Scientist: How does a nanobody grip a mostly helical protein surface where greasy side chains, which shun water, lie beside charged ones that are costly to bury? Our target is terminase.

The target sequence is: MAPSNLDTAPSDPDMAAPTDDATARAQRLQAANINPRTGLATDYLNHFNEAIMLLEMIPDMPDCAEDFLDWQPLSYRDHFAASNFKARELAISAYEQSDGALRAEFDSITNTMTSILIAVGDAMRDSKQDVTRTTLAEQATGWVKPLLTLAGSIINGANDEADIDQIMNQQAP

The starting nanobody is: DVQLQASGGGSVQAGGSLRLSCVASQNISRANILGWYRQVPGSQRERVALIIGDVPTYAGSVEGRFTISRDNAKNSIYLQMNNLKPEDSAVYYCRAIRRRDYWGQGTQVTVSS

This is the structural model for those sequences.
């Protein structure tokens, strides 16, 4: 006997039910902690959170700057490809098949975070004074933390219309 | 989108000076990071000078010789290059980071011995 699927048993002629393939895909994504509507996984945000945590420690513990300087950027694809996550191929596939406009918005935010973190790291390599590094770390965390929150909202399908410009401007000295 | 137009490059003898300019198509007063990078053919683009917030920083090879600055009223970023050396020869690119990462088209600097 074929297994019963309650999603396919009742028909509503005014609504097209999801196909069995679409339902199975959504279930696989959910089981892997990938949002089935967006195709995006919050696990990638941990990559940025590692850098942010190190930056937050620098004002009180300046030696943490050297740990921050060891942080290396990873793309979404490379983050999952480098992991032993058993769903890593599904995470990459879902990202690459995600809605193009949504993916572009998400990538714009994560690329901006990456650019800020790399530039701040380069500046810390140029100036090893604790006062300068503290100022740089405080500026970077102020810019990157709100962007991380916005990236998380995009992954979860919340279309809070927080303007990237508004977020970036809130950190003016 | 912001467009950045770099200018001020040219040929100069070693020990000479040049001032590079980069004009933005939109207001840069809210840019978080402004900078100049350079690249020789076949090499990676390298950082020369950045302004991060209000903090200027410089690569060691140019410190004391180059000065980065901004003029928000003119939407412009500058690189004053003094005591130029042949190894400073490169294409120089300006950069602004705000909503996205924006690059100028580059301006050639050639320093002859």
């Amino acid at each position: 006997m074929a297994p019963s699927n309650l999603d396919t048993a009742p028909s509503d002629p005014d609504m097209a039910a999801p196909t069995d393939d679409a339902t199975a895909r959504a279930q696989r994504l959910q089981a892997a902690n990938i949002n089935p509507r967006t195709g995006l996984a919050t696990d990638y945000l941990n990559h940025f959170n590692e850098a942010i945590m190190l930056l937050e420690m620098i004002p009180d513990m300046p030696d943490c700057a050297e740990d921050f300087l060891d942080w290396q950027p990873l793309s979404y694809r490379d983050h999952f490809a480098a992991s032993n996550f058993k769903a890593r191929e599904l995470a990459i596939s879902a990202y690459e098949q995600s809605d193009g406009a949504l993916r572009a918005e998400f990538d714009s935010i994560t690329n901006t975070m990456t650019s800020i973190l790399i530039a701040v790291g380069d500046a810390m390599r140029d100036s090893k004074q604790d006062v300068t590094r503290t100022t740089l770390a405080e500026q970077a965390t102020g810019w990157v933390k709100p962007l991380l929150t916005l990236a998380g909202s995009i992954i979860n399908g919340a279309n809070d219309e927080a303007d990237i410009d508004q977020i970036m401007n809130q950190q003016a000295p | 989108d912001v467009q950045l137009q770099a200018s001020g490059g040219g040929s100069v003898q070693a020990g000479g000076s040049l001032r590079l300019s980069c004009v933005a198509s939109q207001n840069i007063s809210r840019a978080n990071i402004l900078g100049w990078y350079r690249q020789v053919p076949g090499s990676q683009r390298e950082r020369v000078a950045l302004i991060i917030g209000d903090v200027p920083t410089y690569a060691g090879s140019v410190e004391g010789r180059f000065t980065i600055s901004r003029d928000n009223a003119k939407n412009s970023i500058y690189l004053q290059m003094n005591n130029l050396k042949p190894e400073d020869s490169a294409v120089y690119y300006c950069r602004a980071i705000r909503r996205r990462d924006y690059w100028g088209q580059g301006t050639q600097v050639t320093v002859s011995s």

Colleague: Structures and outcomes here are all computed, with no affinity measurements behind them. Numbering runs sequentially along each chain, without an antibody scheme.

Scientist: Binder Thr57 rests on target Ala123, and binder Asp101 hydrogen-bonds to target Ser115. What do you expect Thr57Asn+Asp101Leu to do to binding?

Colleague: Probably weaken it greatly, so the parent sequence stays. No reliable pose emerges, and the contacts cannot tell us which mutation is responsible.

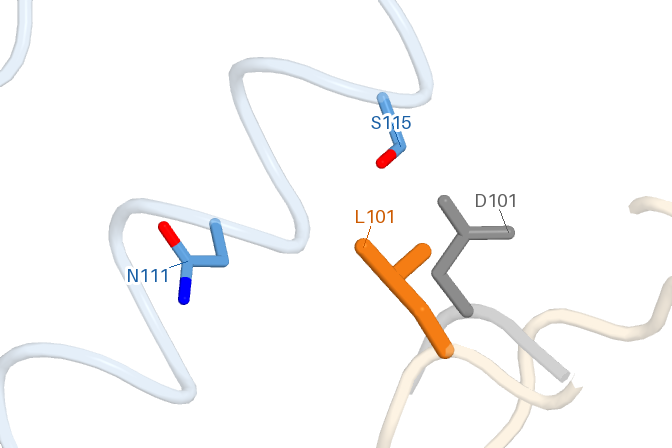
Asp101Leu near target Asn111 and Ser115, with the old side chain gray, the new one orange and target residues blue. Here and below, any dashes link polar atoms that lie close in one sampled model; the description keeps to bonds found in a majority of the models.

Scientist: Binder Ile33 touches target Ile116, Ala119 and Trp143, and binder Leu50 also meets Ala119. Is Ile33Thr+Leu50Phe bad news for predicted binding?

Colleague: Yes, very bad. The model cannot place this design confidently. Threonine may be too polar for that patch, or phenylalanine too bulky.

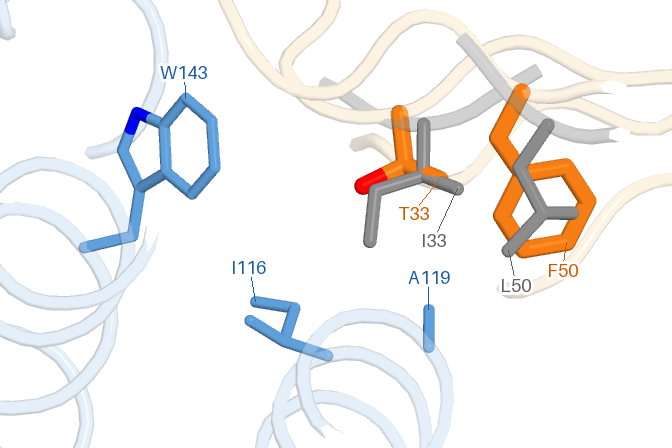
Ile33Thr+Leu50Phe beside target Ile116, Ala119 and Trp143.

Scientist: Binder Ile52 nestles among target Ala119, Val120, Leu136 and Trp143. Binder Arg99 contacts target Thr112 and Ile164 and forms a salt bridge with Asp165. How does Ile52Lys+Arg99Tyr affect the computed favourability of binding?

Colleague: It drops steeply, leaving no dependable pose. Burying lysine's charge could be costly, though either mutation might contribute.

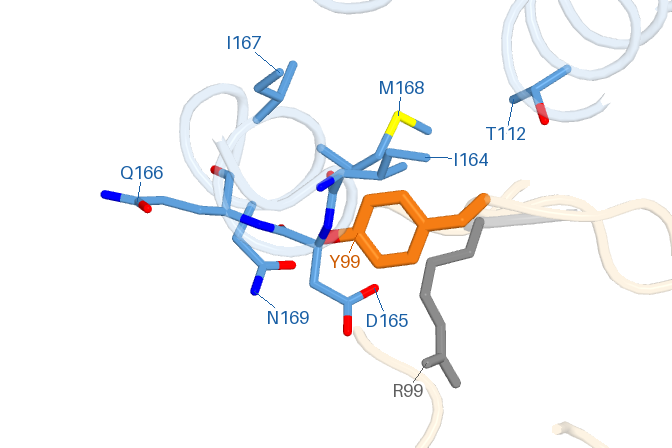
Arg99Tyr laid onto the parent pose, near target Thr112, Ile164 and Asp165.

Scientist: Does Ile52Lys+Asp54Tyr sacrifice predicted strength? Binder Asp54 only grazes target Gln139.

Colleague: Yes, a great deal, again without a trustworthy pose. Lys52 is common to both designs, which makes a charge in that hydrophobic cluster the main suspect.

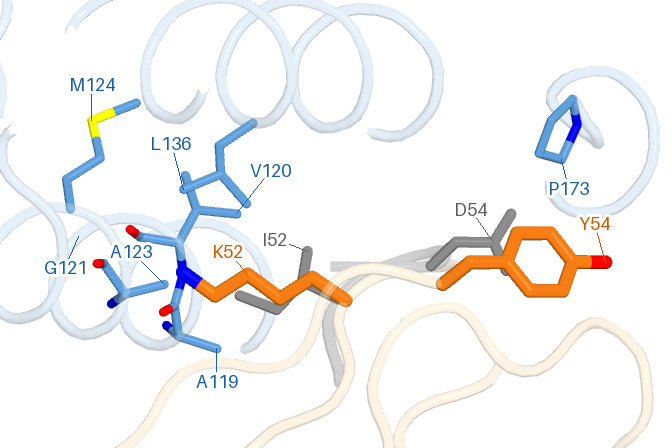
Ile52Lys+Asp54Tyr laid onto the parent pose, near target Ala119, Val120 and Leu136.

Scientist: Would Leu50Pro, replacing the leucine against target Ala119, compromise the modelled hold?

Colleague: Likely, yes. Proline makes no lasting contact, and binder Ile33 loses target Trp143. Leucine's shape may suit this spot, and proline may also distort the backbone. We still keep the starting sequence.

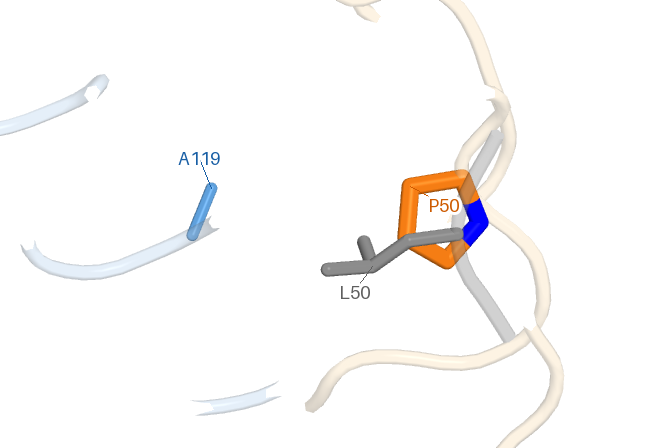
Leu50Pro beside target Ala119.

Scientist: What do you expect from Arg99Tyr alone, replacing the arginine paired with target Asp165?

Colleague: Probably stronger binding, and this becomes the parent sequence. Tyr99 keeps the backbone hydrogen bond to target Thr112 and lies against Met168, while binder Arg100 takes over the Asp165 salt bridge. The design seems to gain nonpolar contact without forfeiting charge pairing. That further implicates Lys52 in the earlier pair.

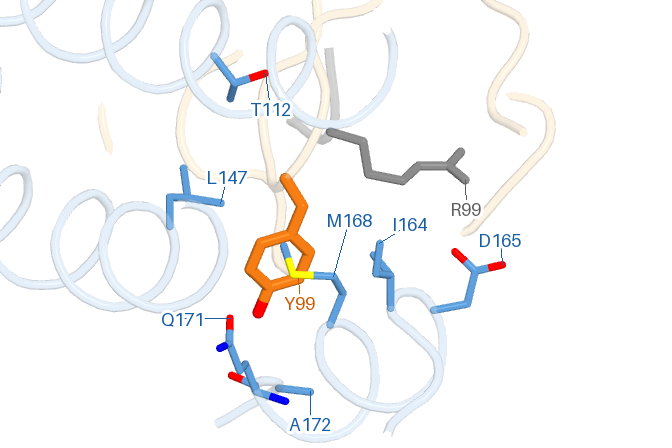
Arg99Tyr with target Thr112, Asp165 and Met168.

Scientist: Binder Arg100 now pairs with target Glu105 and Asp165, and binder Asp101 bonds to target Ser115. Is Arg100Lys+Asp101Pro bad news for predicted binding?

Colleague: Neither good nor bad, so the parent sequence stands. Neither new residue touches the target consistently, but the pose shifts, and binder Ile33, Leu50 and Val55 gain packing that may compensate.

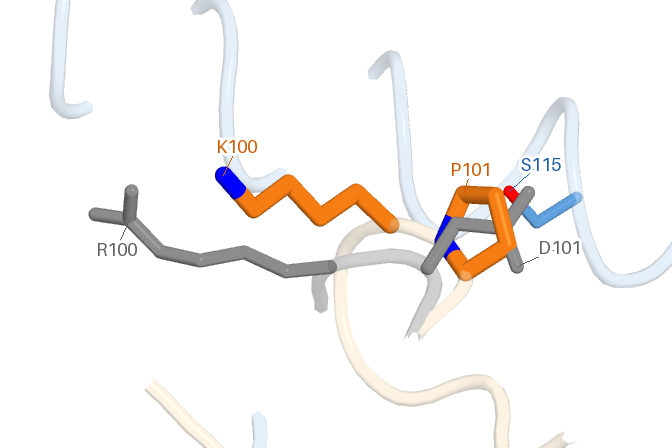
Arg100Lys+Asp101Pro near target Ser115, with the old binder laid onto the new pose.

Scientist: Ile52Val+Tyr99Gly trims the isoleucine in the target's Leu136 cluster and removes the ring on its Met168. How does computed favourability respond?

Colleague: It is essentially unaffected, and we retain neither mutation. Val52 still reaches target Leu136 and Trp143, and Gly99 preserves the backbone bond to Thr112. Staying hydrophobic at 52 may suffice, with new packing by binder Arg30, Ile33 and Val55 offsetting the losses.

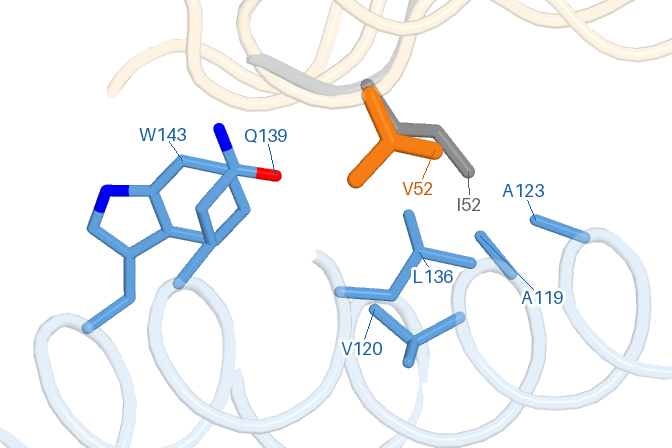
Ile52Val among target Ala119, Val120, Leu136 and Trp143.

Scientist: Does Ile33Phe+Arg100Lys sacrifice predicted strength? Here binder Ile33 lies against target Ile116 and Trp143, and Arg100 has its two salt bridges.

Colleague: Yes, it does. Phe33 exchanges target Ile116 for Ala119, and Lys100 merely brushes Ser108 and Thr112. Since Lys100 is tolerated alongside Pro101, I suspect the ring fits poorly at 33, but this design doesn't isolate it.

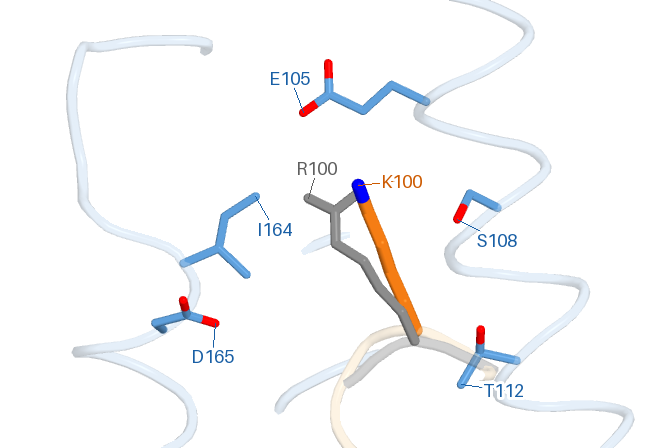
Arg100Lys near target Glu105, Ser108, Thr112 and Asp165.

Scientist: Would Tyr99Leu+Arg100Gly compromise the modelled hold? It replaces the ring on target Met168 and the arginine bridging Glu105 and Asp165.

Colleague: Unlikely; the hold probably stays about the same, as does the parent sequence. Leu99 covers target Ile164, Asp165 and Met168, and the Gly100 backbone bonds to Thr112. Those salt bridges appear replaceable.

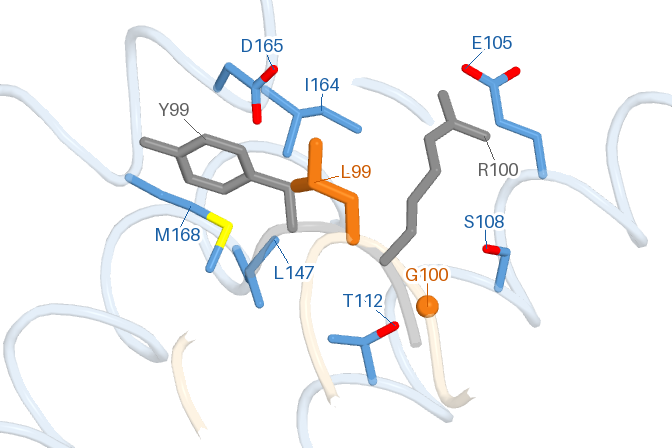
Tyr99Leu+Arg100Gly with target Thr112, Ile164, Asp165 and Met168.

Scientist: Binder Asn32 touches and hydrogen-bonds to target Trp143, while binder Arg98 only skims residues including target Met168. What do you expect Asn32Trp+Arg98Tyr to do?

Colleague: Probably strengthen binding, so both mutations join the parent sequence. Trp32 spans target Ile116, Trp143, Leu147, Ile167 and Gln171, also hydrogen-bonding to the last. Tyr98 settles on Met168. The added nonpolar contact plausibly outweighs binder Arg100 losing target Asp165, though I can't divide the credit.

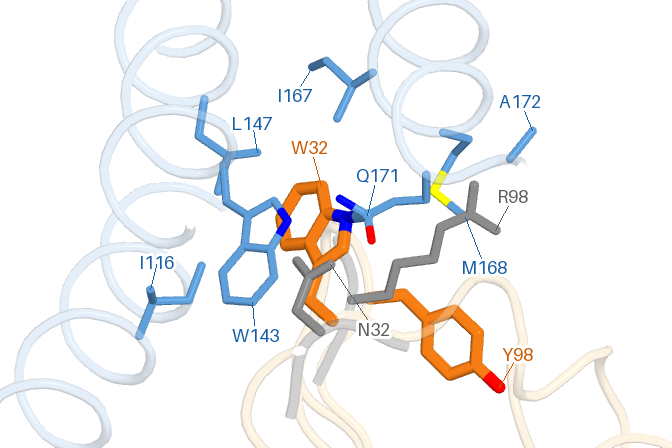
Asn32Trp+Arg98Tyr with target Ile116, Trp143, Leu147, Met168 and Gln171.

Scientist: Binder Ile52 still sits among target Ala119, Val120, Leu136 and Trp143. Is Ile52Arg bad news for predicted binding?

Colleague: Yes, very bad. The nanobody adopts a different pose, with Arg52 against target Glu50. As a lone mutation, it supports the inference that the cluster rejects a positive charge.

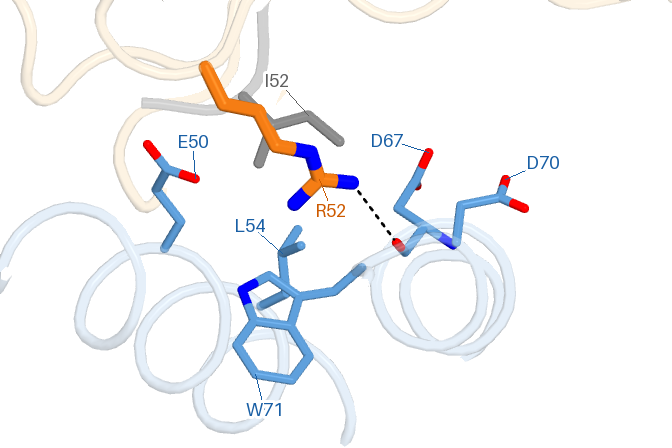
Ile52Arg near target Glu50, with the old binder laid onto the new pose.

Scientist: Binder Ile97 leans on target Ile116. How does Ile97Phe affect computed favourability?

Colleague: It hardly changes, so isoleucine stays. Phe97 lies against target Thr112 and Ser115 instead. Binder Trp32 gains Thr112 but loses Leu147 and Gln171, suggesting that the ring mostly redistributes packing.

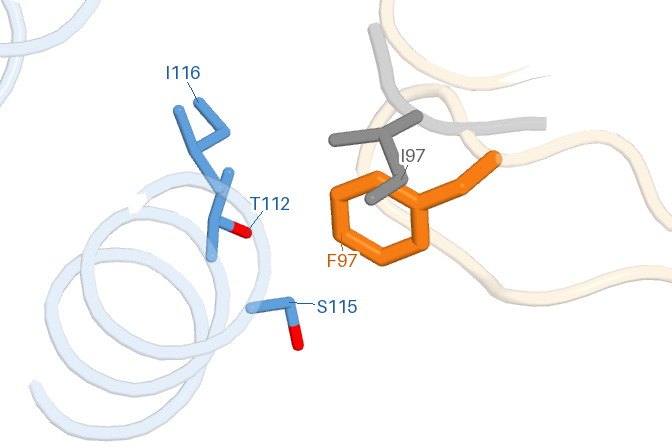
Ile97Phe beside target Thr112, Ser115 and Ile116.

Scientist: Does Trp32Leu sacrifice predicted strength? That tryptophan reaches from target Ile116 and Trp143 to Gln171.

Colleague: Yes, so we keep Trp32. Leucine contacts only target Trp143, and binder Ile52 and Ile97 lose some packing too. Being hydrophobic seems insufficient here without the indole's breadth.

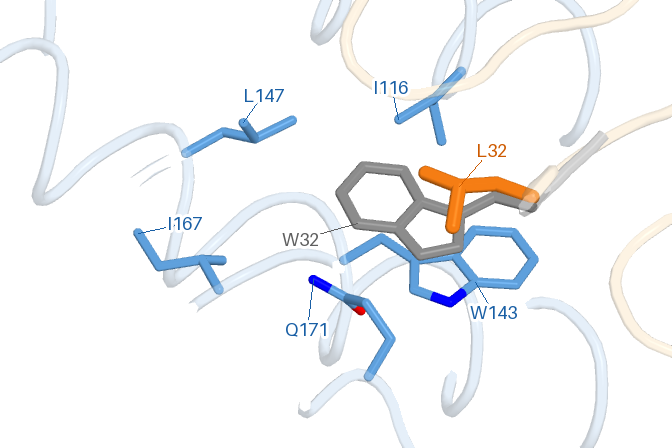
Trp32Leu among target Ile116, Trp143, Leu147, Ile167 and Gln171.

Scientist: Binder Ala31 and Pro56 have no persistent target contacts. Would Ala31Phe+Pro56Ile compromise the modelled hold?

Colleague: Unlikely; the hold probably tightens, and both are kept. Phe31 meets target Met168, apparently displacing binder Tyr99, while binder Gln26 and Arg30 gain hydrogen bonds to the nearby target backbone. Ile56 stays clear of the target but could influence the loop's shape, so neither mutation gets sole credit.

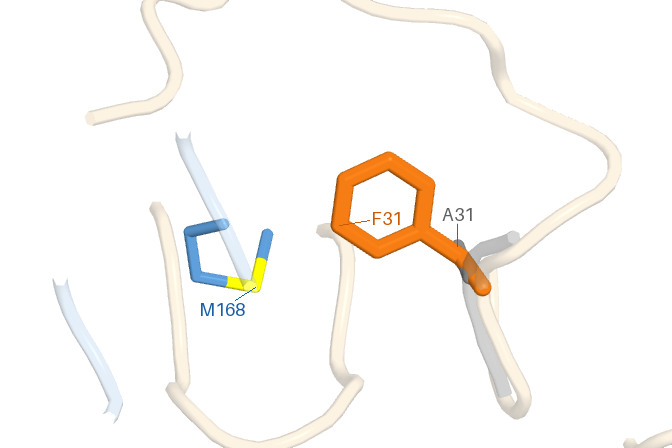
Ala31Phe beside target Met168.

Scientist: Which design comes out best overall?

Colleague: This one, Ala31Phe+Asn32Trp+Pro56Ile+Arg98Tyr+Arg99Tyr. It has a confidently modelled interface and is predicted to bind far better than the start.

Its sequence is: DVQLQASGGGSVQAGGSLRLSCVASQNISRFWILGWYRQVPGSQRERVALIIGDVITYAGSVEGRFTISRDNAKNSIYLQMNNLKPEDSAVYYCRAIYYRDYWGQGTQVTVSS

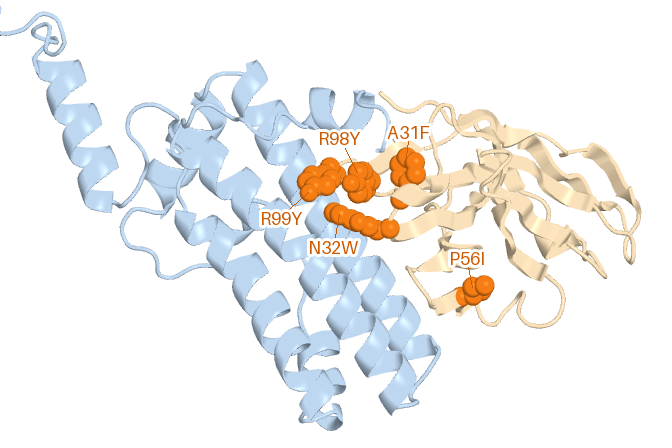
The final complex, with the target pale blue, the binder pale orange and side chains that differ from the start as orange spheres.

Scientist: So what does this target want from a binder?

Colleague: The predictions favor broad nonpolar coverage. Around target Trp143, that means tryptophan at binder position 32 and aliphatic side chains at 33, 50 and 52. Further along, they favor binder rings at 31 and 98 against target Met168, and Tyr99, which ends up on target Leu147, Leu150 and Ile167.

Polar contacts border this core. Binder Arg47 pairs with target Asp122 and Asp126, though no design tests it, while the bonds from binder Arg100 and Asp101 look negotiable. The predictions argue against a positive charge at 52, proline at 50 and shrinking Trp32 to leucine, and more tentatively against threonine or phenylalanine at 33.